The surface that the binder covered ran from a helix, across neighboring strands, to loops near both ends of the target, a heavy metal-binding domain-containing protein from Actinacidiphila oryziradicis. The binder was a nanobody of 118 residues.

Target sequence: MEMHTTDGLPIPDHRPLTKAWLVWEEAAGGETASVFAGLKQKAADQGADAIVGVRLIVSASDGYLKWVAYGTALRHSGV

Starting nanobody sequence: EVQLVESGGGLVQAGGSLRLSCAASGSSFELSLLRWYRQAPGKQRELVASIGFNGRTEYVDSVKGRFTISRDNAENTLYLQMNSLKPEDTAVYYCWDGPGFFGPKGYWGQGTQVTVSS

Modelled complex:
Amino acid sequence: MEMHTTDGLPIPDHRPLTKAWLVWEEAAGGETASVFAGLKQKAADQGADAIVGVRLIVSASDGYLKWVAYGTALRHSGV
Amino acid sequence: EVQLVESGGGLVQAGGSLRLSCAASGSSFELSLLRWYRQAPGKQRELVASIGFNGRTEYVDSVKGRFTISRDNAENTLYLQMNSLKPEDTAVYYCWDGPGFFGPKGYWGQGTQVTVSS
């Protein structure tokens, strides 16, 4: 529950969320900073203004590690 | 939990400038959509400016050319540079850190008063 205390009335966001979609990125093992940078760039290129729910997972395949970062990209209406 | 603290408000003569700051803690600040809102006495809170995680900015028409929103992700701080202030800009200014996918609505700061005398 989100509380908007006595310091003001809740204000509807006139700039509502318009789209949400999954975004993900991969990088070789040991390059977690690279995978986050890639995730941010991909979301930005797709028109996102925020990313939430970011997770990092690792997978092992054919003798090497791979980092996968994923999250939900958000786009809100402009002013 | 995200905490937002505004500062930099005050009394200034028309035509003057102020720089507001909003310090954030406990958030994924660099991934957030951030905004400034304001609320004048007897009016509803209104949007002033937005800045996305990639730095794209948007402004309401009444402040374009006078106000500049910016963010410093290294310092977890959102700014509003206000130039050429007018009495109509008198309000409590609030920062806002956008909602998370699994969480409730976004987070508000406590506000900082800006008063512009004529």
């Amino acid at each position: 529950m989100e509380m908007h205390t006595t310091d003001g009335l809740p204000i509807p966001d006139h700039r509502p969320l318009t789209k949400a979609w999954l975004v993900w990125e991969e990088a070789a093992g040991g390059e977690t900073a690279s995978v986050f940078a890639g995730l941010k760039q991909k979301a930005a290129d797709q028109g996102a203004d925020a990313i939430v729910g970011v997770r990092l997972i690792v997978s092992a395949s054919d003798g090497y590690l791979k980092w996968v970062a994923y999250g939900t990209a958000l786009r809100h209406s402009g002013v | 939990e995200v905490q937002l603290v505004e500062s930099g408000g005050g009394l200034v003569q028309a035509g003057g400038s102020l720089r507001l700051s909003c310090a954030a803690s406990g958030s994924s600040f660099e991934l957030s959509l951030l905004r400034w809102y304001r609320q004048a006495p007897g009016k509803q809170r209104e949007l002033v400016a937005s800045i996305g995680f990639n730095g794209r900015t948007e402004y309401v028409d009444s402040v374009k050319g006078r106000f500049t929103i910016s963010r410093d992700n290294a310092e977890n701080t959102l700014y509003l540079q206000m130039n050429s202030l007018k009495p109509e800009d008198t309000a409590v200014y609030y920062c806002w850190d956008g909602p998370g996918f699994f969480g409730p609505k976004g987070y508000w700061g406590q506000g900082t008063q800006v008063t512009v005398s004529s």

All structures and binding outcomes described here were computational predictions, and none was measured. Numbering ran sequentially along each chain, without an antibody scheme.

In the nanobody's first binding loop, CDR1, Glu30 formed a salt bridge with target Lys40, and Leu31 shared a backbone hydrogen bond with target Ile51. In CDR2, Phe53 lay between the target's helix and the following strand. This starting design was the first baseline, and a design that improved on the baseline replaced it.

Design 1 carried L33K+P99Y. Leu33 in CDR1 had rested against target Asp49 and His76, while Pro99 in CDR3 had grazed target Val52 and Leu74. Predicted affinity fell sharply. No reliable complex emerged, so there were no new contacts to show which edit was responsible.

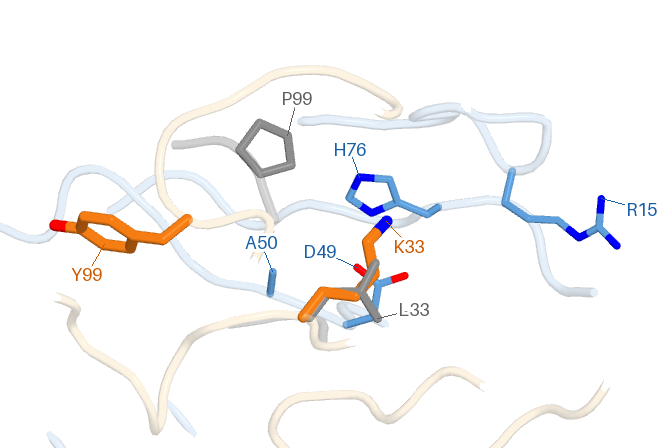
L33K+P99Y is overlaid on the baseline pose near target Arg15, Asp49 and His76, with old side chains gray, new ones orange and target residues blue. The close-ups each come from a single predicted structure, whose polar contacts are dashed; the text follows the consensus of the predictions, so the two can differ.

Design 2 combined R35D+P104L. Arg35 in CDR1 had leaned on target Arg15 and hydrogen-bonded to its backbone, and Pro104 in CDR3 had lacked a steady partner. The pair outperformed the baseline in silico and was carried forward. In a shifted pose, Asp35 formed a salt bridge with target Arg15, binder Ser50 hydrogen-bonded to the same arginine, and Leu104 reached target Thr6, Pro10 and Val52. Charge pairing, added nonpolar contact or both could have helped.

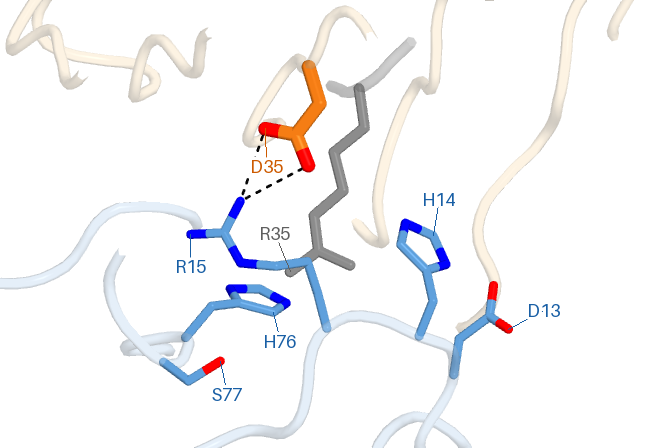
R35D is shown with target Asp13, His14, Arg15 and His76.

Design 3 introduced L31F+D35R+E58D+P99N. Leu31 had touched target Lys40, Ile51 and Val54, and Asp35 had paired with target Arg15. Glu58 in CDR2 had contacted target Val79, and Pro99 had met target Pro10. Computed binding went up, making this the new baseline. The pose moved, and Phe31 added target Phe36 to the leucine's contacts. Asp58 took over the salt bridge to target Arg15, Arg35 bonded to that residue's backbone, and Asn99 had no steady contact. Aromatic packing and the relocated salt bridge were plausible contributors, though this comparison could not separate the edits.

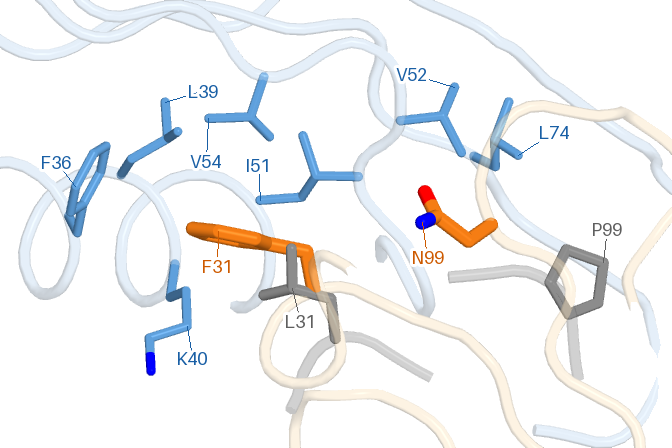
L31F and P99N appear with target Phe36, Lys40, Ile51, Val52 and Val54.

Design 4 changed two rings with F31Y+F53H. Phe31 had sat among target Phe36, Lys40, Ile51 and Val54, and Phe53 against target Lys40, Ala43, Ala44 and Ala48 through Ile51. By the model, this design was far less likely to bind than the baseline. It yielded no dependable pose, perhaps because polar ring atoms were costly to bury in these largely nonpolar sites.

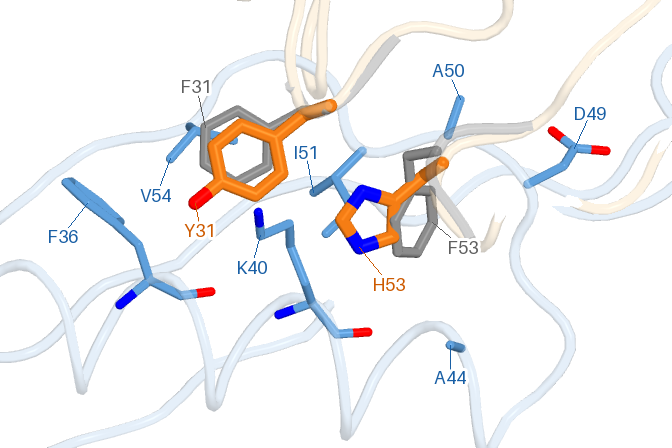
F31Y+F53H is placed on the baseline pose beside target Phe36, Lys40, Asp49 and Ile51.

In design 5, the edits were S32G+S50T. Ser32 in CDR1 had brushed target Asp49 and Ala50, and Ser50 in CDR2 had just reached target Val79. The design scored below the baseline. Gly32 remained marginal, while Thr50 settled against target Val79 and binder Leu33 lost that contact as the pose shifted. This exchange, or a loop loosened by glycine, may have been the cost.

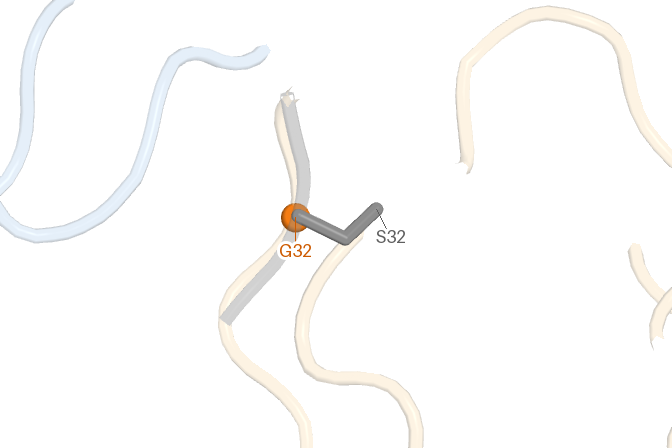
S32G is shown with no target residue close enough to be drawn.

Design 6 carried L33A+F102M. Leu33 had contacted target His76 and Val79, whereas Phe102 in CDR3 had no consistent partner. Computed binding dropped far below the baseline, and the nanobody could not be placed with confidence. Lost leucine packing was a plausible cause, although Phe102 might have supported the shape of its own loop.

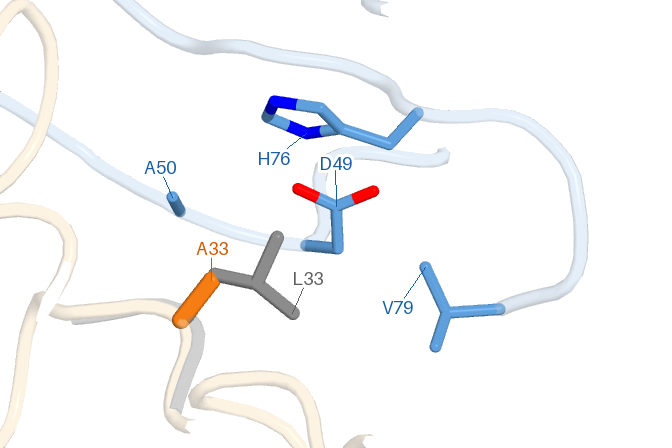
L33A is superimposed on the baseline pose near target Asp49, His76 and Val79.

Design 7 brought together F31L+R35Q+F53I+F102H. Phe31 and Phe53 had both lain against target Lys40 and Ile51, Arg35 had bonded to the backbone of target Arg15, and Phe102 had made no lasting contact. The combination greatly underperformed the baseline in silico. No trustworthy pose remained. Smaller side chains may have underfilled the aromatic sites, but the loss could not be assigned to one edit.

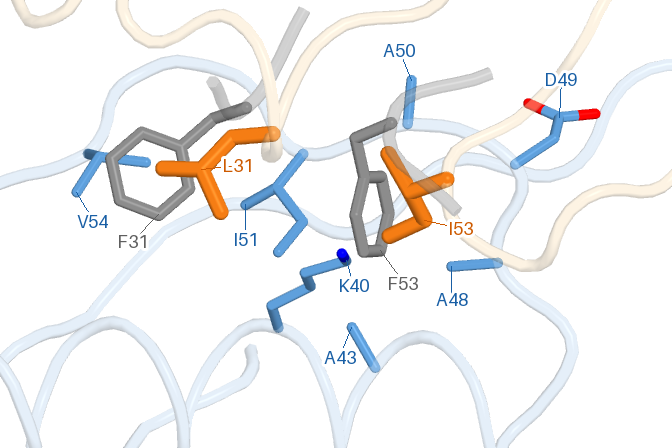
F31L and F53I are drawn with target Lys40, Ala43, Ile51 and Val54.

Design 8 replaced two arginines through R35Y+R56A. Arg35 had held the backbone of target Arg15, and Arg56 in CDR2 had touched target Val79 while lying near the like-charged target Arg75. Predicted affinity fell steeply from the baseline. In the altered pose, Tyr35 rested on target His14 without the old hydrogen bond, and Ala56 scarcely reached Val79. Any relief of charge repulsion was apparently outweighed by lost contacts.

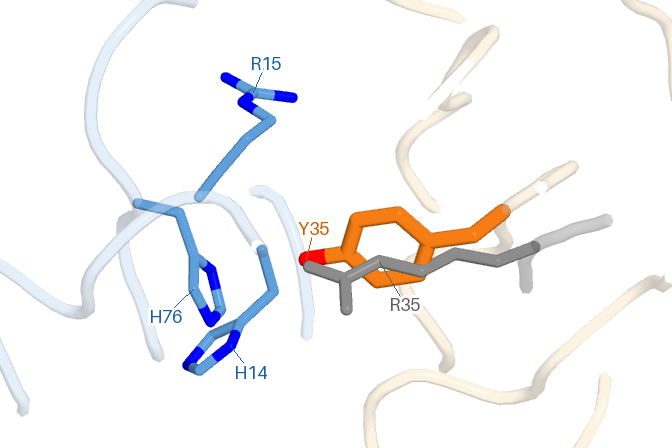
R35Y appears beside target His14, Arg15 and His76.

Design 9 added two rings with E30F+S50Y. Glu30 had formed the salt bridge to target Lys40, and Ser50 had skimmed target Val79. It scored far below the baseline. Phe30 met target Phe36 and Lys40, and Tyr50 reached target Arg15 and the backbone of Ser77. However, the pose shifted, the salt bridge disappeared and binder Arg35 lost its hydrogen bond. The added packing seemingly could not replace these polar interactions.

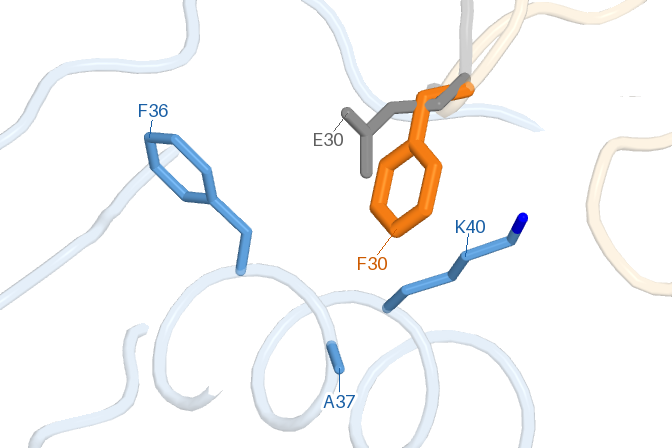
E30F is shown with target Phe36, Ala37 and Lys40.

Design 10 carried F53V+F102Y. Phe53 had spanned the target's helix and strand, with a backbone hydrogen bond to target Asp49, while Phe102 had no stable contact. The model rated binding much less likely than for the baseline and gave no reliable arrangement. Valine was probably too short to fill the ring's space, though an effect of Tyr102 could not be excluded.

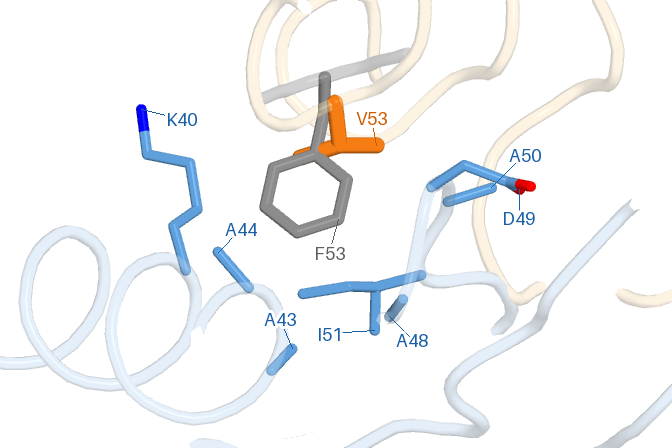
F53V is overlaid on the baseline pose among target Lys40, Ala43, Ala44, Asp49 and Ile51.

Design 11 paired R35W+D58N. Arg35 and Asp58 had both engaged target Arg15, through its backbone and its charge respectively. Computed binding went down sharply from the baseline. The nanobody shifted, leaving Trp35 against target His14 and Asn58 hydrogen-bonded to the backbone of target Gly78. Releasing both holds on Arg15 was the likely reason, since neutral asparagine could not maintain a salt bridge.

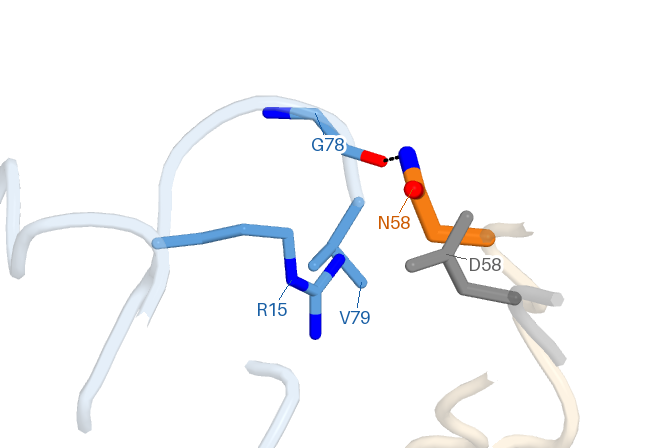
D58N is drawn beside target Arg15, Gly78 and Val79.

Design 12 made the single reversion F31L, where the ring had touched target Phe36, Lys40, Ile51 and Val54. It underperformed the baseline in silico. Leu31 kept Lys40, Ile51 and the backbone hydrogen bond but lost Phe36 and Val54. This isolated a preference for phenylalanine, probably because its broader side chain covered more of the hydrophobic patch.

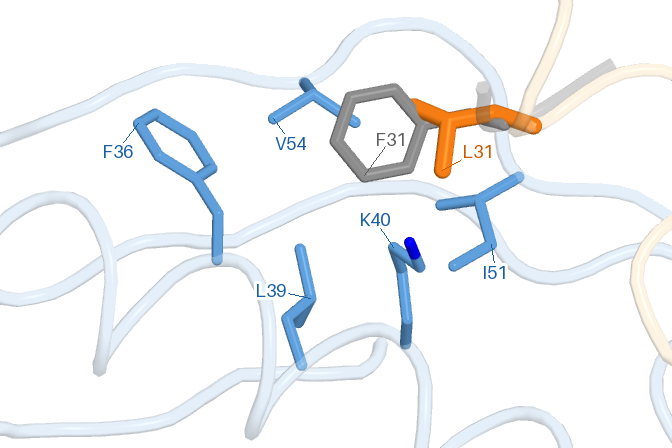
F31L appears among target Phe36, Leu39, Lys40, Ile51 and Val54.

Design 13 contained only D58E. Asp58 had paired with target Arg15 and lain against target Gly78 and Val79. Predicted affinity fell relative to the baseline. Glu58 only grazed those residues, and the changed pose put binder Glu46 near the like-charged target Asp13. The edit conserved charge, so the extra methylene group probably spoiled the geometry of the salt bridge.

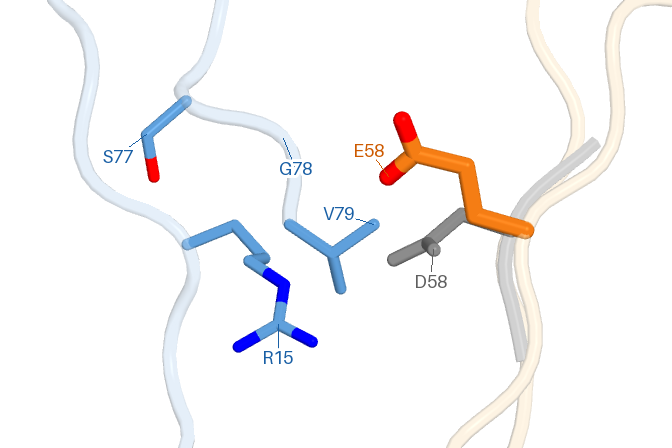
D58E is shown near target Arg15, Ser77, Gly78 and Val79.

Design 14 introduced G98I in CDR3, where glycine had made glancing contact with target Val52. Predicted affinity rose, and this design became the baseline. Ile98 nestled against target Val52 and Leu74. Next to it, binder Asn99 now touched Val52 and hydrogen-bonded to the backbone of target Ile51. The branched side chain likely covered exposed nonpolar strand surface and may also have steadied the loop.

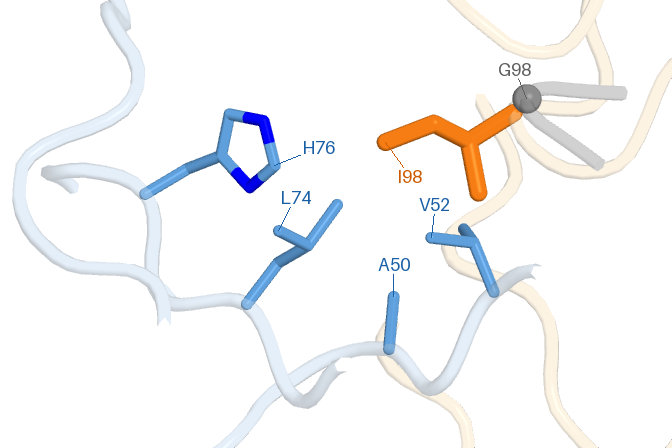
G98I is drawn with target Ala50, Val52, Leu74 and His76.

Design 15 made the same substitution in CDR2, G52I. The binder's Gly52 had lightly touched target Asp49 and Val79. This design scored far below the baseline. Ile52 pressed on Asp49, the pose moved, and neighboring binder Phe53 lost its backbone hydrogen bond to that aspartate. Glycine had probably allowed a close approach that a bulky side chain obstructed.

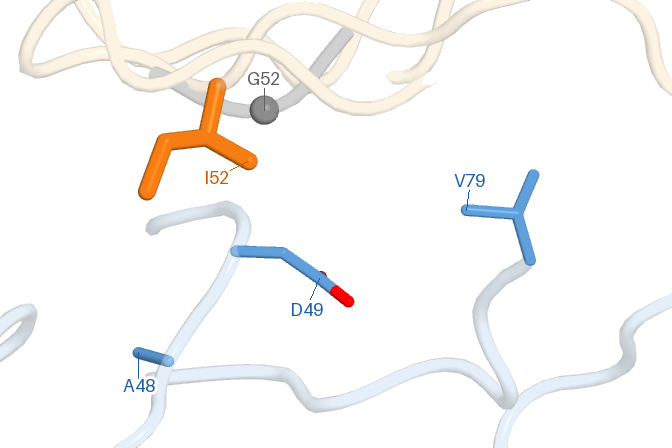
G52I appears next to target Ala48, Asp49 and Val79.

Design 16 added two acids with L33E+N99D. Leu33 had rested on target Asp49 and His76, and Asn99 had engaged target Val52 and the backbone of Ile51. Computed binding went far down against the baseline. In a shifted pose, Glu33 gained a salt bridge to target Arg15 and a hydrogen bond to His76, but sat near the negative Asp49. Asp99 lost the backbone bond, and binder Arg35 approached the positive charge of Arg15. Repulsion and lost hydrogen bonding plausibly outweighed the gains.

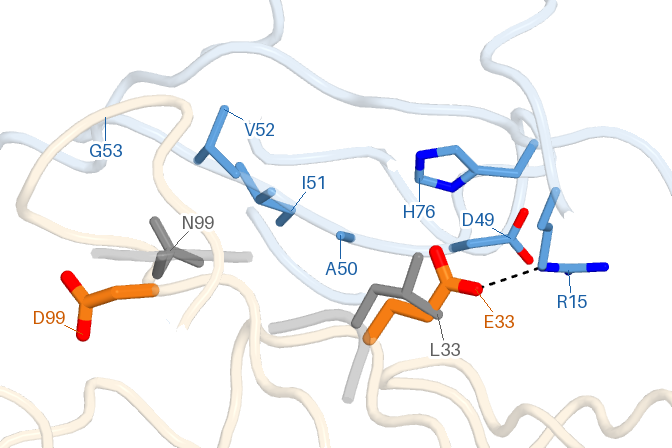
L33E+N99D is shown with target Arg15, Asp49, Ile51, Val52 and His76.

Design 17 combined F31L+F53S+I98G+L104P. The phenylalanines had flanked target Lys40 and Ile51, Ile98 had covered target Val52 and Leu74, and Leu104 had only brushed target Met1. By the model, it was far less likely to bind than the baseline. No credible pose was found, consistent with the removal of nonpolar bulk from all three binding loops at once.

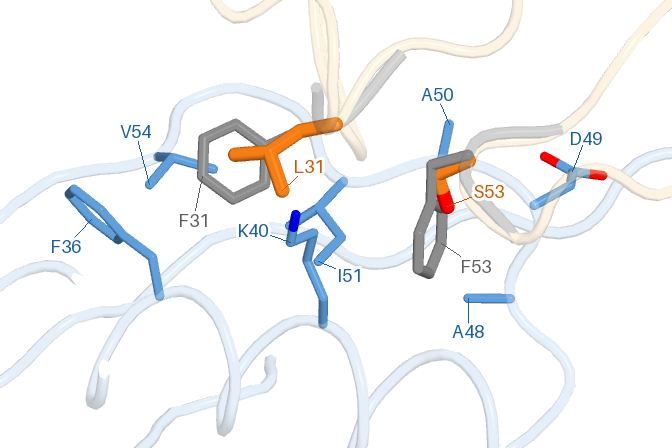
F31L and F53S are laid onto the baseline pose near target Phe36, Lys40, Asp49 and Ile51.

Design 14 was the best overall, with a confidently modelled interface and predicted binding far above that of the start. Its net edits were L31F+E58D+G98I+P99N+P104L, since position 35 had returned to arginine.

Final nanobody sequence: EVQLVESGGGLVQAGGSLRLSCAASGSSFEFSLLRWYRQAPGKQRELVASIGFNGRTDYVDSVKGRFTISRDNAENTLYLQMNSLKPEDTAVYYCWDINGFFGLKGYWGQGTQVTVSS

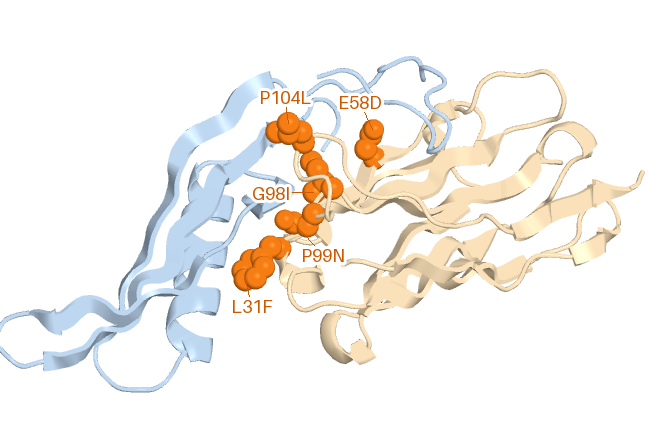
The whole final complex is shown with the target pale blue, the binder pale orange and the side chains that differ from the start as orange spheres.

The predictions favored a binder with hydrophobic side chains fitted to the target's helix and strands. Single edits supported Phe31 against target Phe36 and Val54, and Ile98 against target Val52 and Leu74. Binder Phe53 and Leu33 also appeared important, although they were only replaced alongside other edits. The benefit of binder Leu104 was never isolated, and its contact ended up marginal.

Around this core, the favored design kept well-placed polar groups. The short acid Asp58 paired with target Arg15, Arg35 bonded to that residue's backbone, Glu30 paired with target Lys40, and Asn99 bonded to the backbone of target Ile51. Of these, only Asp58 was tested alone. Unedited framework residues, including Arg45 and Trp108, covered the target's N-terminal segment.

The predictions argued against bulk at binder position 52, a longer acid at 58 and leucine in place of the ring at 31. With less certainty, because the edits came in groups, they also disfavored smaller or more polar residues at 53, alanine or a charge at 33, and aromatic rings at 30, 35 or 50 that came at the expense of the polar contacts with target Lys40 and Arg15.